The starting design was an antibody Fv set against a helix-turn-helix protein from Collimonas, possibly a single domain of it. Every structure and outcome here was computed, not measured. Residues are numbered sequentially along each chain.

Target: MNYSELIERALGGESVNKKAKEWGIPQPTLDRYVKGKTLPDFEAALTMANAAGIGIEQAVKMLAKEERLRKQNAKKIAAAEKIKTNFNALASYVRARFSYS

Starting design: VH: EVQLQESGPSLVKPSQTLSLTCSVTGDSVDNLAASWIRKFPGNKLEYMGYIARNEVTYYHPSLKSRISITRDTSKNQHYLQLSSVTTEDTATYYCANFALNYWGEGTLVTVSA VL: DIVLTQSPATLSVTPGDSVSLSCRASQSVNKFLHWYQQKSHESPRLLIKYASELQSGIPSRFSGSGSGTDFTLSINSVETEDFGMYFCQQDYDTPYTFGGGTKLEIK

Backbone model:
Amino acid sequence: MNYSELIERALGGESVNKKAKEWGIPQPTLDRYVKGKTLPDFEAALTMANAAGIGIEQAVKMLAKEERLRKQNAKKIAAAEKIKTNFNALASYVRARFSYS
Amino acid sequence: EVQLQESGPSLVKPSQTLSLTCSVTGDSVDNLAASWIRKFPGNKLEYMGYIARNEVTYYHPSLKSRISITRDTSKNQHYLQLSSVTTEDTATYYCANFALNYWGEGTLVTVSA
Amino acid sequence: DIVLTQSPATLSVTPGDSVSLSCRASQSVNKFLHWYQQKSHESPRLLIKYASELQSGIPSRFSGSGSGTDFTLSINSVETEDFGMYFCQQDYDTPYTFGGGTKLEIK
Repeated sequence: MNYSELIERALGGESVNKKAKEWGIPQPTLDRYVKGKTLPDFEAALTMANAAGIGIEQAVKMLAKEERLRKQNAKKIAAAEKIKTNFNALASYVRARFSYS
Repeated sequence: EVQLQESGPSLVKPSQTLSLTCSVTGDSVDNLAASWIRKFPGNKLEYMGYIARNEVTYYHPSLKSRISITRDTSKNQHYLQLSSVTTEDTATYYCANFALNYWGEGTLVTVSA
Repeated sequence: DIVLTQSPATLSVTPGDSVSLSCRASQSVNKFLHWYQQKSHESPRLLIKYASELQSGIPSRFSGSGSGTDFTLSINSVETEDFGMYFCQQDYDTPYTFGGGTKLEIK
């Protein structure tokens, strides 16, 4: 089970607006969980695990896996951006040094 | 009430791409994760894959090289594409939500020369 | 892949009989086992979710039991509208799978 599957099971096909009211979670906060922008806090994770019909141990393992994946992806993106910046700097240097009509 | 309806060709030639549309009424696709399921002759059901609200997809491993599930929130539709079809892809195709408690009517697709 | 084996393949009964349909998983699916009914020329209809939870709008003569690998769908006093195919389905682990079905037919 992955994070998207936990979220979809917990929501049970209902809107973010309706579930936010039901669970007492601010709608913008739940929307960020659903869109994958932030991870649920412990209380939200417990609520979602119960709604999804899974045990808290399984939910915690899944959330820890998702946290590791997001950290790995963030490092990959940062490394790719640094590579693009270095390549652009090199290309600008070569162009300036060897450019003439 | 949430309603789903499949549409697309009923006959596709081998090696072509099968393209199906699921039209959703009574709710927004922003509130629904979508699944595609097919039923072969002989009453065998296969879960093909899903697209979650956050656009994360899952595809059955046997289909992964040939399948694409997408959606268009402005048209309130989601789509199935299955490339390089053979006669073994002949089935009734259903769209459904993730929980599989809302199903379309199904559409029979025959792959034949 | 988790294989779901349904038995019997065909069950012939008279209206009013009580019946049980079996679904066995090749490995534990915990309670993530769901039951569907499909009548001729119709889409599947969810009956039971999470092994034993009756879906809203489904008659109380349907019930489910089991966990892990052995699951049972029970119909108390079969009615004429109950004849058709019954499938179990697991969503514990991908790929999600269906059983081969049990046909419930009139004797």

The Fv sat mainly on the target's first helix. Heavy Tyr50 and light Tyr96 hydrogen-bonded to target Glu5, heavy Arg53 formed a salt bridge with target Glu8, and light Asp91 formed one with target Arg9. Heavy Phe98 lay against both glutamates. To the sides, heavy Asn54 reached target Ser4 and Lys35, while light Lys31 and Phe32 rested on the target's Gly53–Ile54 loop. This design was the first baseline, and each candidate was made from the baseline of the moment and compared with it.

Replacing heavy Ala33 with Tyr and heavy Ala52 with Ile appeared to impair predicted binding severely. Both alanines, in CDR-H1 and CDR-H2 respectively, had sat against target Glu8, and the candidate could not be placed with confidence. Enlarging both at once may have crowded that glutamate.

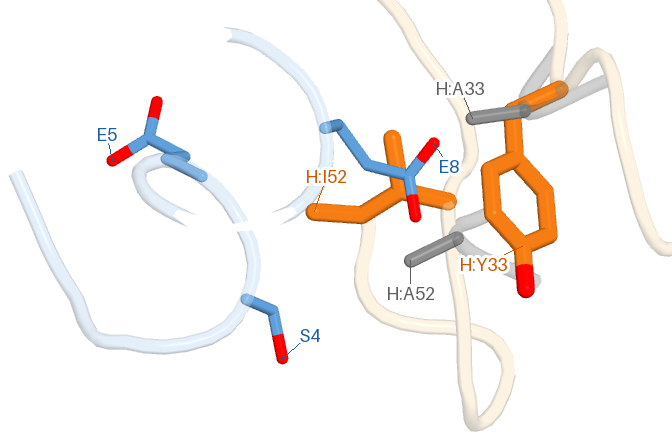
Heavy Ala33 to Tyr and Ala52 to Ile near target Ser4, Glu5 and Glu8, with old side chains gray, new ones orange and target residues blue. Dashes in these pictures mark polar contacts in a single prediction; the text follows the consensus of the predictions, so the two can differ.

With heavy Tyr50 to His and heavy Asn54 to Leu, predicted binding worsened sharply, and no reliable pose emerged. Tyr50 had hydrogen-bonded to target Asn2 and Glu5, which the shorter histidine might not reach. Leucine's side chain could not reproduce the bond from Asn54 to target Ser4.

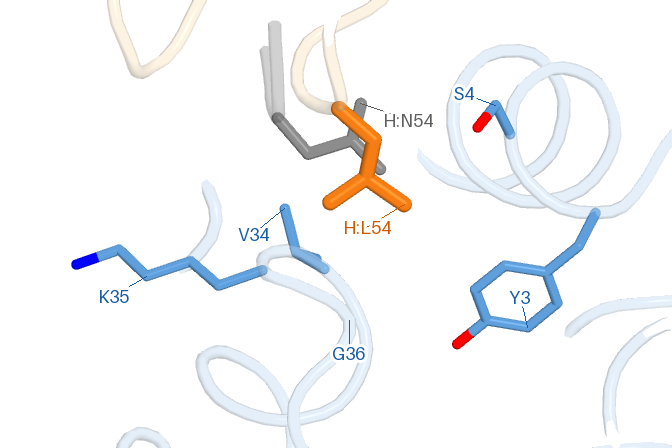
Heavy Asn54 to Leu near target Ser4, Val34 and Lys35.

The candidate with light Lys31 to Tyr and light Asp91 to Leu was predicted to bind more weakly than the baseline. Tyr31 added a hydrogen bond to the backbone of target Gly53. Leu91, in CDR-L3, kept the backbone hydrogen bond and packing with target Arg9 but gave up the salt bridge. That lost charge pairing plausibly contributed, though several heavy-chain contacts also shifted.

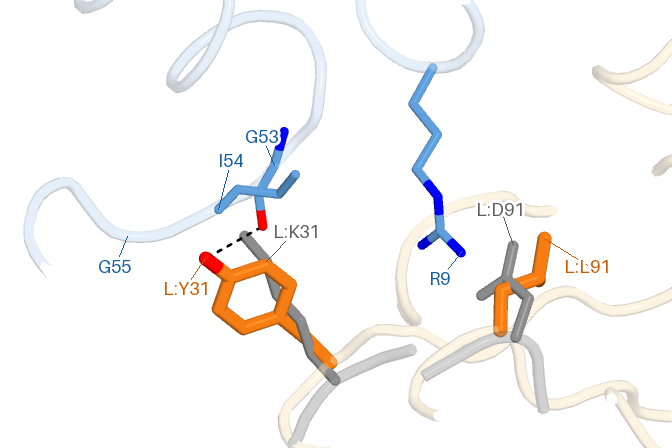
Light Lys31 to Tyr and Asp91 to Leu near target Arg9 and Gly53.

Heavy Asn54 to Ser with heavy Phe98 to Asn made a far weaker predicted binder, whose position on the target was uncertain. Serine could in principle still bond to target Ser4. Asparagine offered much less surface than the CDR-H3 ring that had covered target Glu5 and Glu8, although the pair did not separate the two effects.

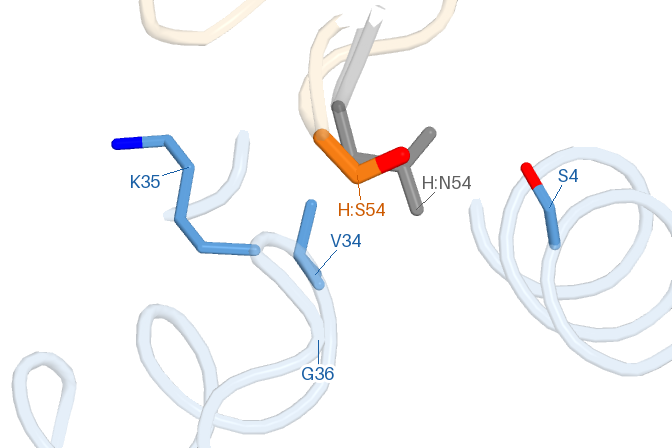
Heavy Asn54 to Ser near target Ser4 and Lys35.

After heavy Tyr50 to Ile and light Lys31 to Arg, predicted engagement fell steeply, leaving no dependable model of the complex. Arginine preserved the charge beside target Gly53, whereas isoleucine had no hydroxyl for target Asn2 and Glu5. The heavy-chain replacement therefore seemed the likelier cause.

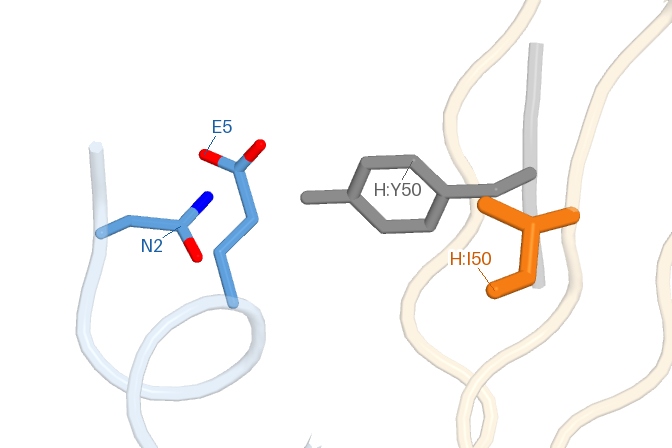
Heavy Tyr50 to Ile near target Asn2 and Glu5.

Heavy Phe98 to Tyr together with light Tyr96 to Leu appeared to do great harm to predicted binding. No pose could be trusted. Leucine removed the hydroxyl that had linked target Glu5 and Arg9, while the hydroxyl added to the heavy-chain ring may have lacked room beside target Glu5 and Glu8.

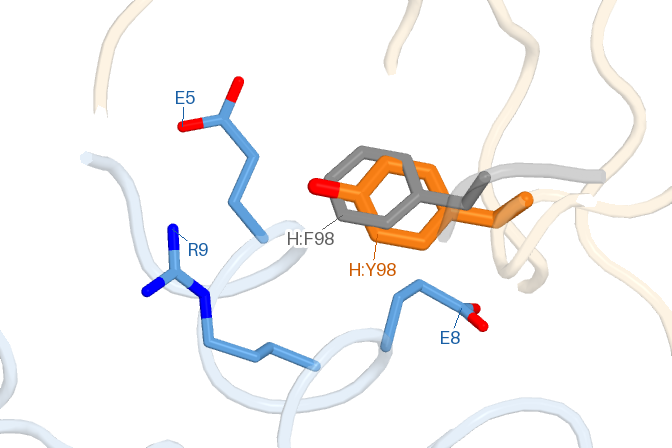
Heavy Phe98 to Tyr near target Glu5, Glu8 and Arg9.

Binding with heavy Asn54 to Thr and light Tyr96 to Glu was computed to be much worse, and the Fv found no convincing placement. Threonine retained a polar group for target Ser4. Glutamate might have suited target Arg9, but it would also have brought negative charge toward target Glu5, the tyrosine's other partner.

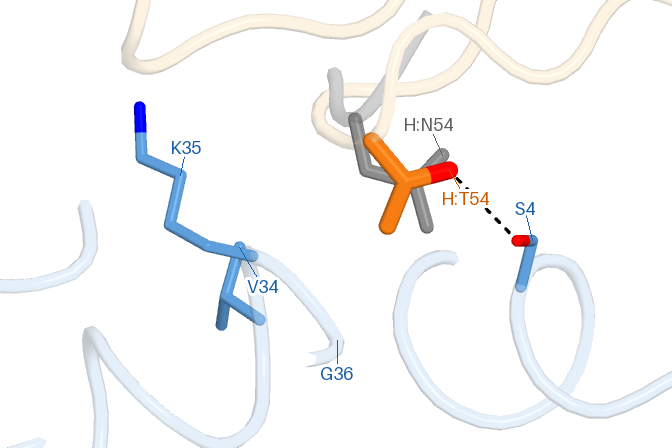
Heavy Asn54 to Thr near target Ser4 and Lys35.

Set against the baseline, the candidate with heavy Phe98 to Ser and light Tyr50 to Arg was a weaker predicted binder. Ser98 traded the ring's packing for a hydrogen bond to target Glu8. Arg50, in CDR-L2, bonded to the backbone of target Ala51 and Ala52, where tyrosine had only grazed Ala52. Meanwhile heavy Tyr50 lost its bonds to target Asn2 and Glu5. New polar contacts at the edges apparently did not repay the losses at the centre.

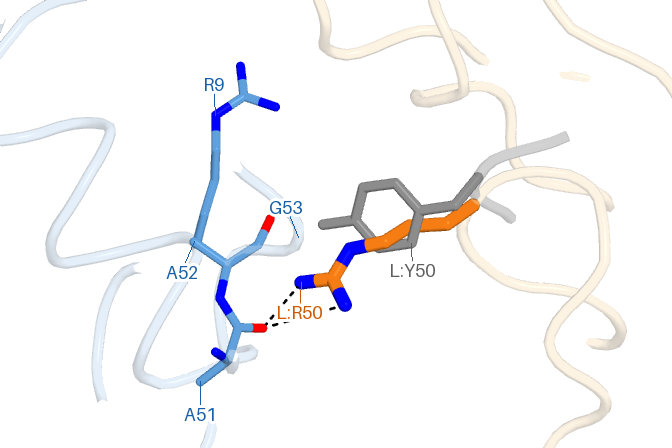
Light Tyr50 to Arg near target Ala51, Ala52 and Gly53.

Heavy Arg53 to Asn with heavy Phe98 to Leu yielded a much weaker binder in the prediction, with its pose unresolved. Besides pairing with target Glu8, Arg53 had lain against target Leu11 and Val34 and bonded to the backbone of target Glu14. Asparagine had neither that charge nor that reach, and leucine remained hydrophobic but lacked the flat ring.

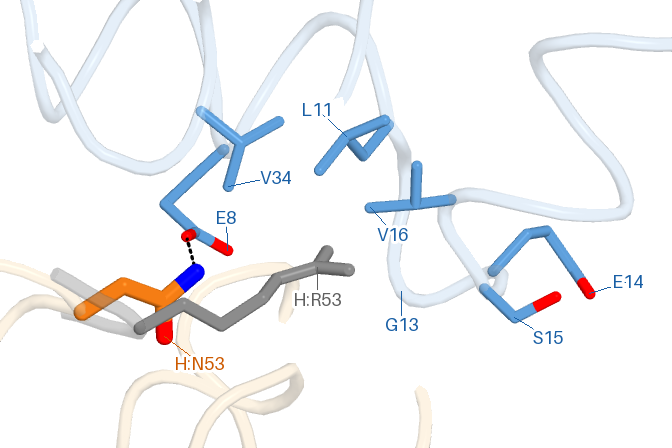
Heavy Arg53 to Asn near target Glu8, Leu11, Glu14 and Val34.

With light Phe32 to Glu and light Tyr50 to Phe, predicted engagement faded. Glu32 gained a salt bridge with target Arg9 but abandoned the packing on target Gly53 and Ile54, while Phe50 settled against Gly53. Since light Asp91 already paired with that arginine, another acid may have been worth less than the hydrophobic contact it displaced.

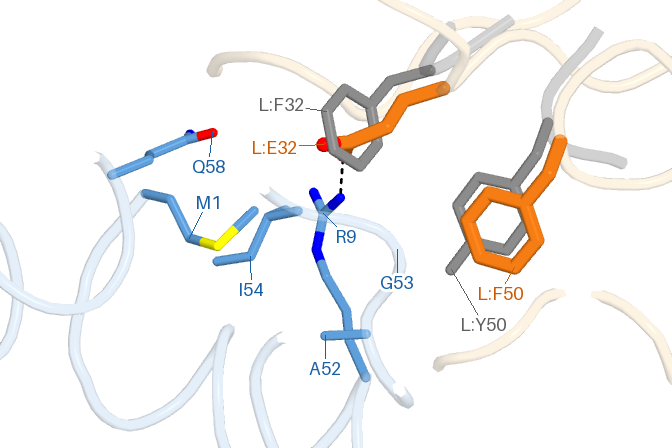
Light Phe32 to Glu and Tyr50 to Phe near target Arg9, Gly53 and Ile54.

Heavy Tyr50 to Asp and light Lys31 to Asn appeared to weaken predicted binding greatly. The model gave no credible arrangement. Aspartate would have put a short acid where tyrosine had donated a hydrogen bond to target Glu5, and asparagine shortened the side chain resting on target Gly53. Every replacement of heavy Tyr50 had now accompanied a large drop, though none was tested alone.

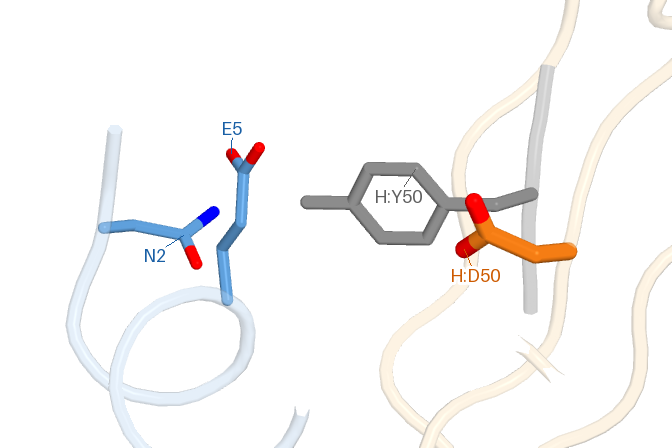
Heavy Tyr50 to Asp near target Asn2 and Glu5.

With heavy Ala52 to Leu and heavy Asn54 to Ser, predicted binding improved. Leu52 kept the contact with target Glu8 and extended to target Ser4, probably filling space along the helix. Ser54 stayed against target Lys35 but lacked the bond to Ser4. Heavy Asp30 gained a salt bridge with Lys35, while heavy Tyr50 lost its bond to target Asn2. Ser54 was evidently tolerable, pointing to heavy Asn98 as the liability in their earlier pairing. Both replacements entered the baseline.

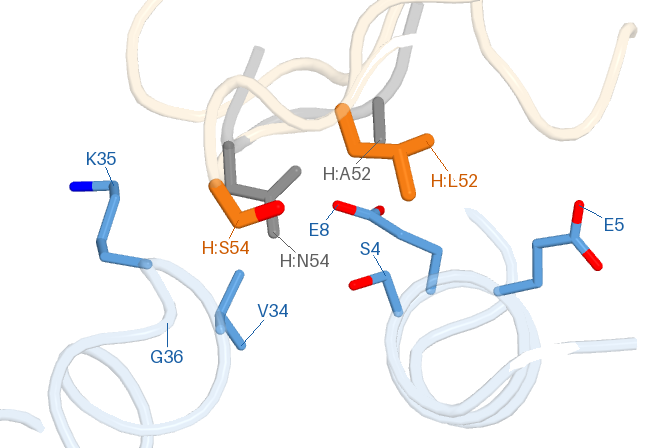
Heavy Ala52 to Leu and Asn54 to Ser near target Ser4, Glu8 and Lys35.

The candidate carrying heavy Asn31 to Tyr and heavy Ala34 to Leu was a stronger predicted binder than this new baseline. Asn31 had by then no steady contact, whereas Tyr31 packed against target Lys35, whose long aliphatic chain suits an aromatic ring. Position 34 made no steady contact with either side chain, so any effect was presumably indirect. The heavy Asp30 salt bridge disappeared, but heavy Tyr50 and Ser54 bonded to target Asn2 and Ser4 respectively, and heavy Leu52 reached target Glu5. Both replacements were carried forward.

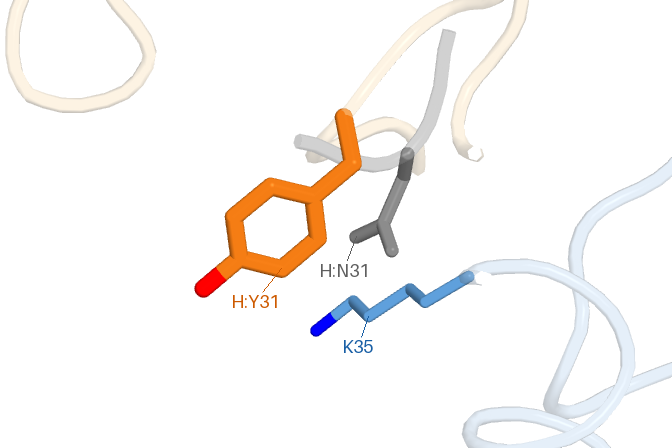
Heavy Asn31 to Tyr beside target Lys35.

As a variant of that baseline, heavy Glu55 to Gly with heavy Ala99 to Ser was predicted to bind less well. Position 55 had no lasting contact before or after. Ser99 brushed target Gly12 and Gly13, as alanine had, and also Glu8. The recently gained contacts with target Asn2, Ser4 and Glu5 were lost while heavy Arg53 added others, suggesting a shift in seating that the replacements' own contacts did not explain.

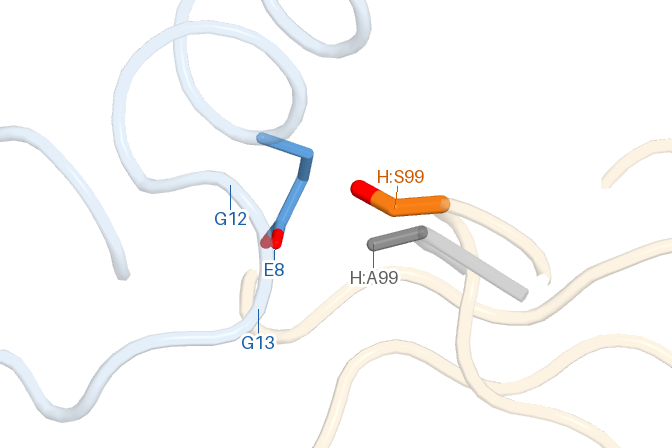
Heavy Ala99 to Ser near target Glu8, Gly12 and Gly13.

Engagement with heavy Tyr31 to Trp and heavy Tyr102 to Asn was expected to weaken. Trp31 did not keep tyrosine's packing on target Lys35, and Asn102 lost a glancing contact with target Gly13. The larger ring may have fitted poorly beside the lysine.

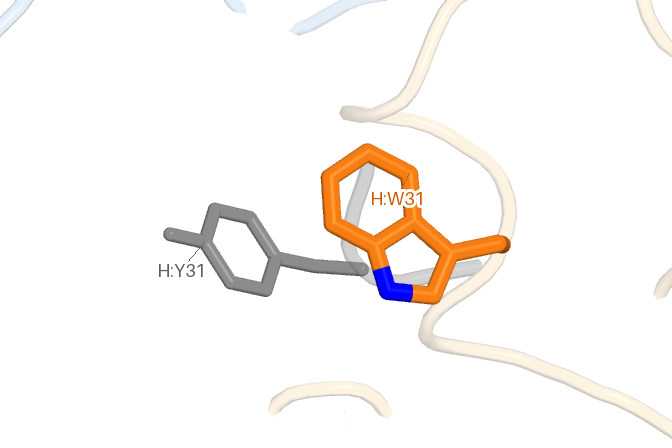
Heavy Tyr31 to Trp, with the old binder laid onto the new pose and no target residue close enough to draw.

Heavy Ser28 to Leu with heavy Phe98 to Asn appeared to impair predicted binding heavily. Leu28 found a new contact with target Ser15, but Asn98 only skimmed target Glu8, where the ring had packed on both Glu5 and Glu8. Heavy Tyr31 also left target Lys35. Both candidates containing Asn98 had fallen far, which suggested that the ring mattered.

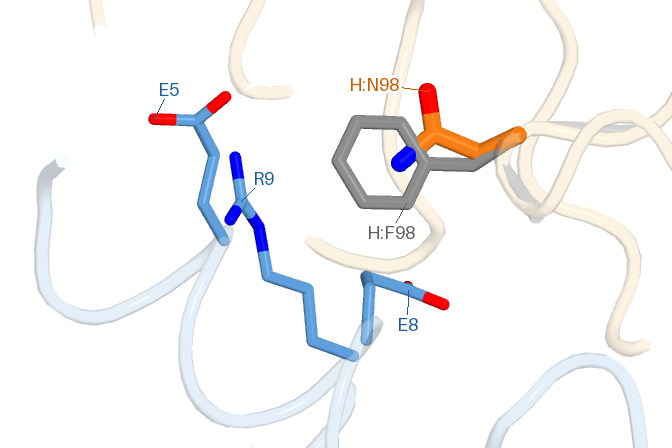
Heavy Phe98 to Asn near target Glu5, Glu8 and Arg9.

With heavy Glu55 to Gly and heavy Leu100 to Thr, predicted binding improved. Neither position held a steady target contact before or after, though heavy Asp30 regained its salt bridge with target Lys35. Altered loop shape was a possible cause, but the contacts did not establish one. Gly55 had also featured in a weaker candidate, so it could not be credited by itself. Both replacements were kept.

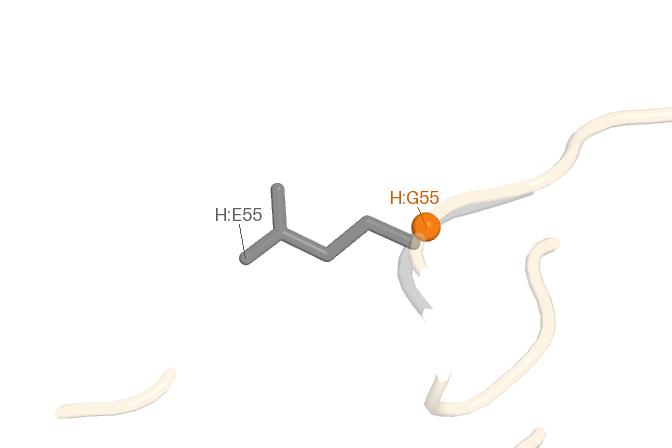
Heavy Glu55 to Gly, with no target residue close enough to draw.

That candidate was the best overall, with a confidently modelled interface and far better predicted binding than the start. It carried heavy Tyr31, Leu34, Leu52, Ser54, Gly55 and Thr100, with the light chain unchanged.

Final design: VH: EVQLQESGPSLVKPSQTLSLTCSVTGDSVDYLALSWIRKFPGNKLEYMGYILRSGVTYYHPSLKSRISITRDTSKNQHYLQLSSVTTEDTATYYCANFATNYWGEGTLVTVSA VL: DIVLTQSPATLSVTPGDSVSLSCRASQSVNKFLHWYQQKSHESPRLLIKYASELQSGIPSRFSGSGSGTDFTLSINSVETEDFGMYFCQQDYDTPYTFGGGTKLEIK

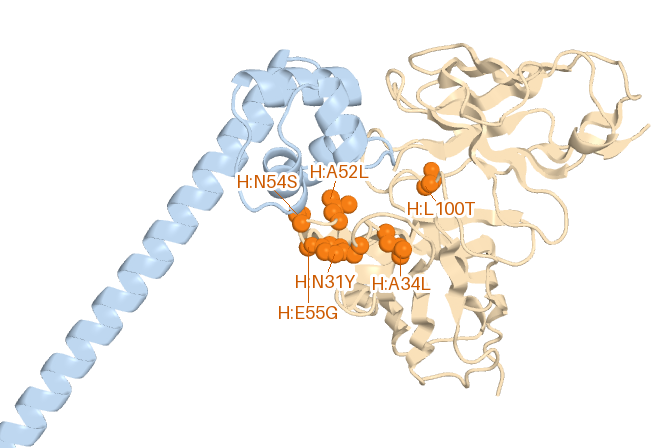
The whole final complex, with the target pale blue, the binder pale orange and side chains that differ from the start as orange spheres.

The predictions favored preserving the contacts around target Glu5, Glu8 and Arg9, although paired replacements left each residue's share an inference. Glu5 was best served by tyrosine hydroxyls at heavy 50 and light 96, Glu8 by a long positive side chain at heavy 53, and Arg9 by an acid at light 91. Phenylalanine at heavy 98 lay across these charged residues, and heavy 33 stayed small beside Glu8.

Around that centre, the predictions favored leucine at heavy 52 along the helix, serine at heavy 54 for target Ser4, and phenylalanine at light 32 against target Ile54. Target Lys35 took packing from heavy Tyr31 and a salt bridge from heavy Asp30, though that acid also lay close to the like charge of target Asp31. They disfavored replacing the central aromatics, enlarging heavy 33 and 52 together, tryptophan at heavy 31, and giving up established packing or charge pairs in exchange for new polar contacts.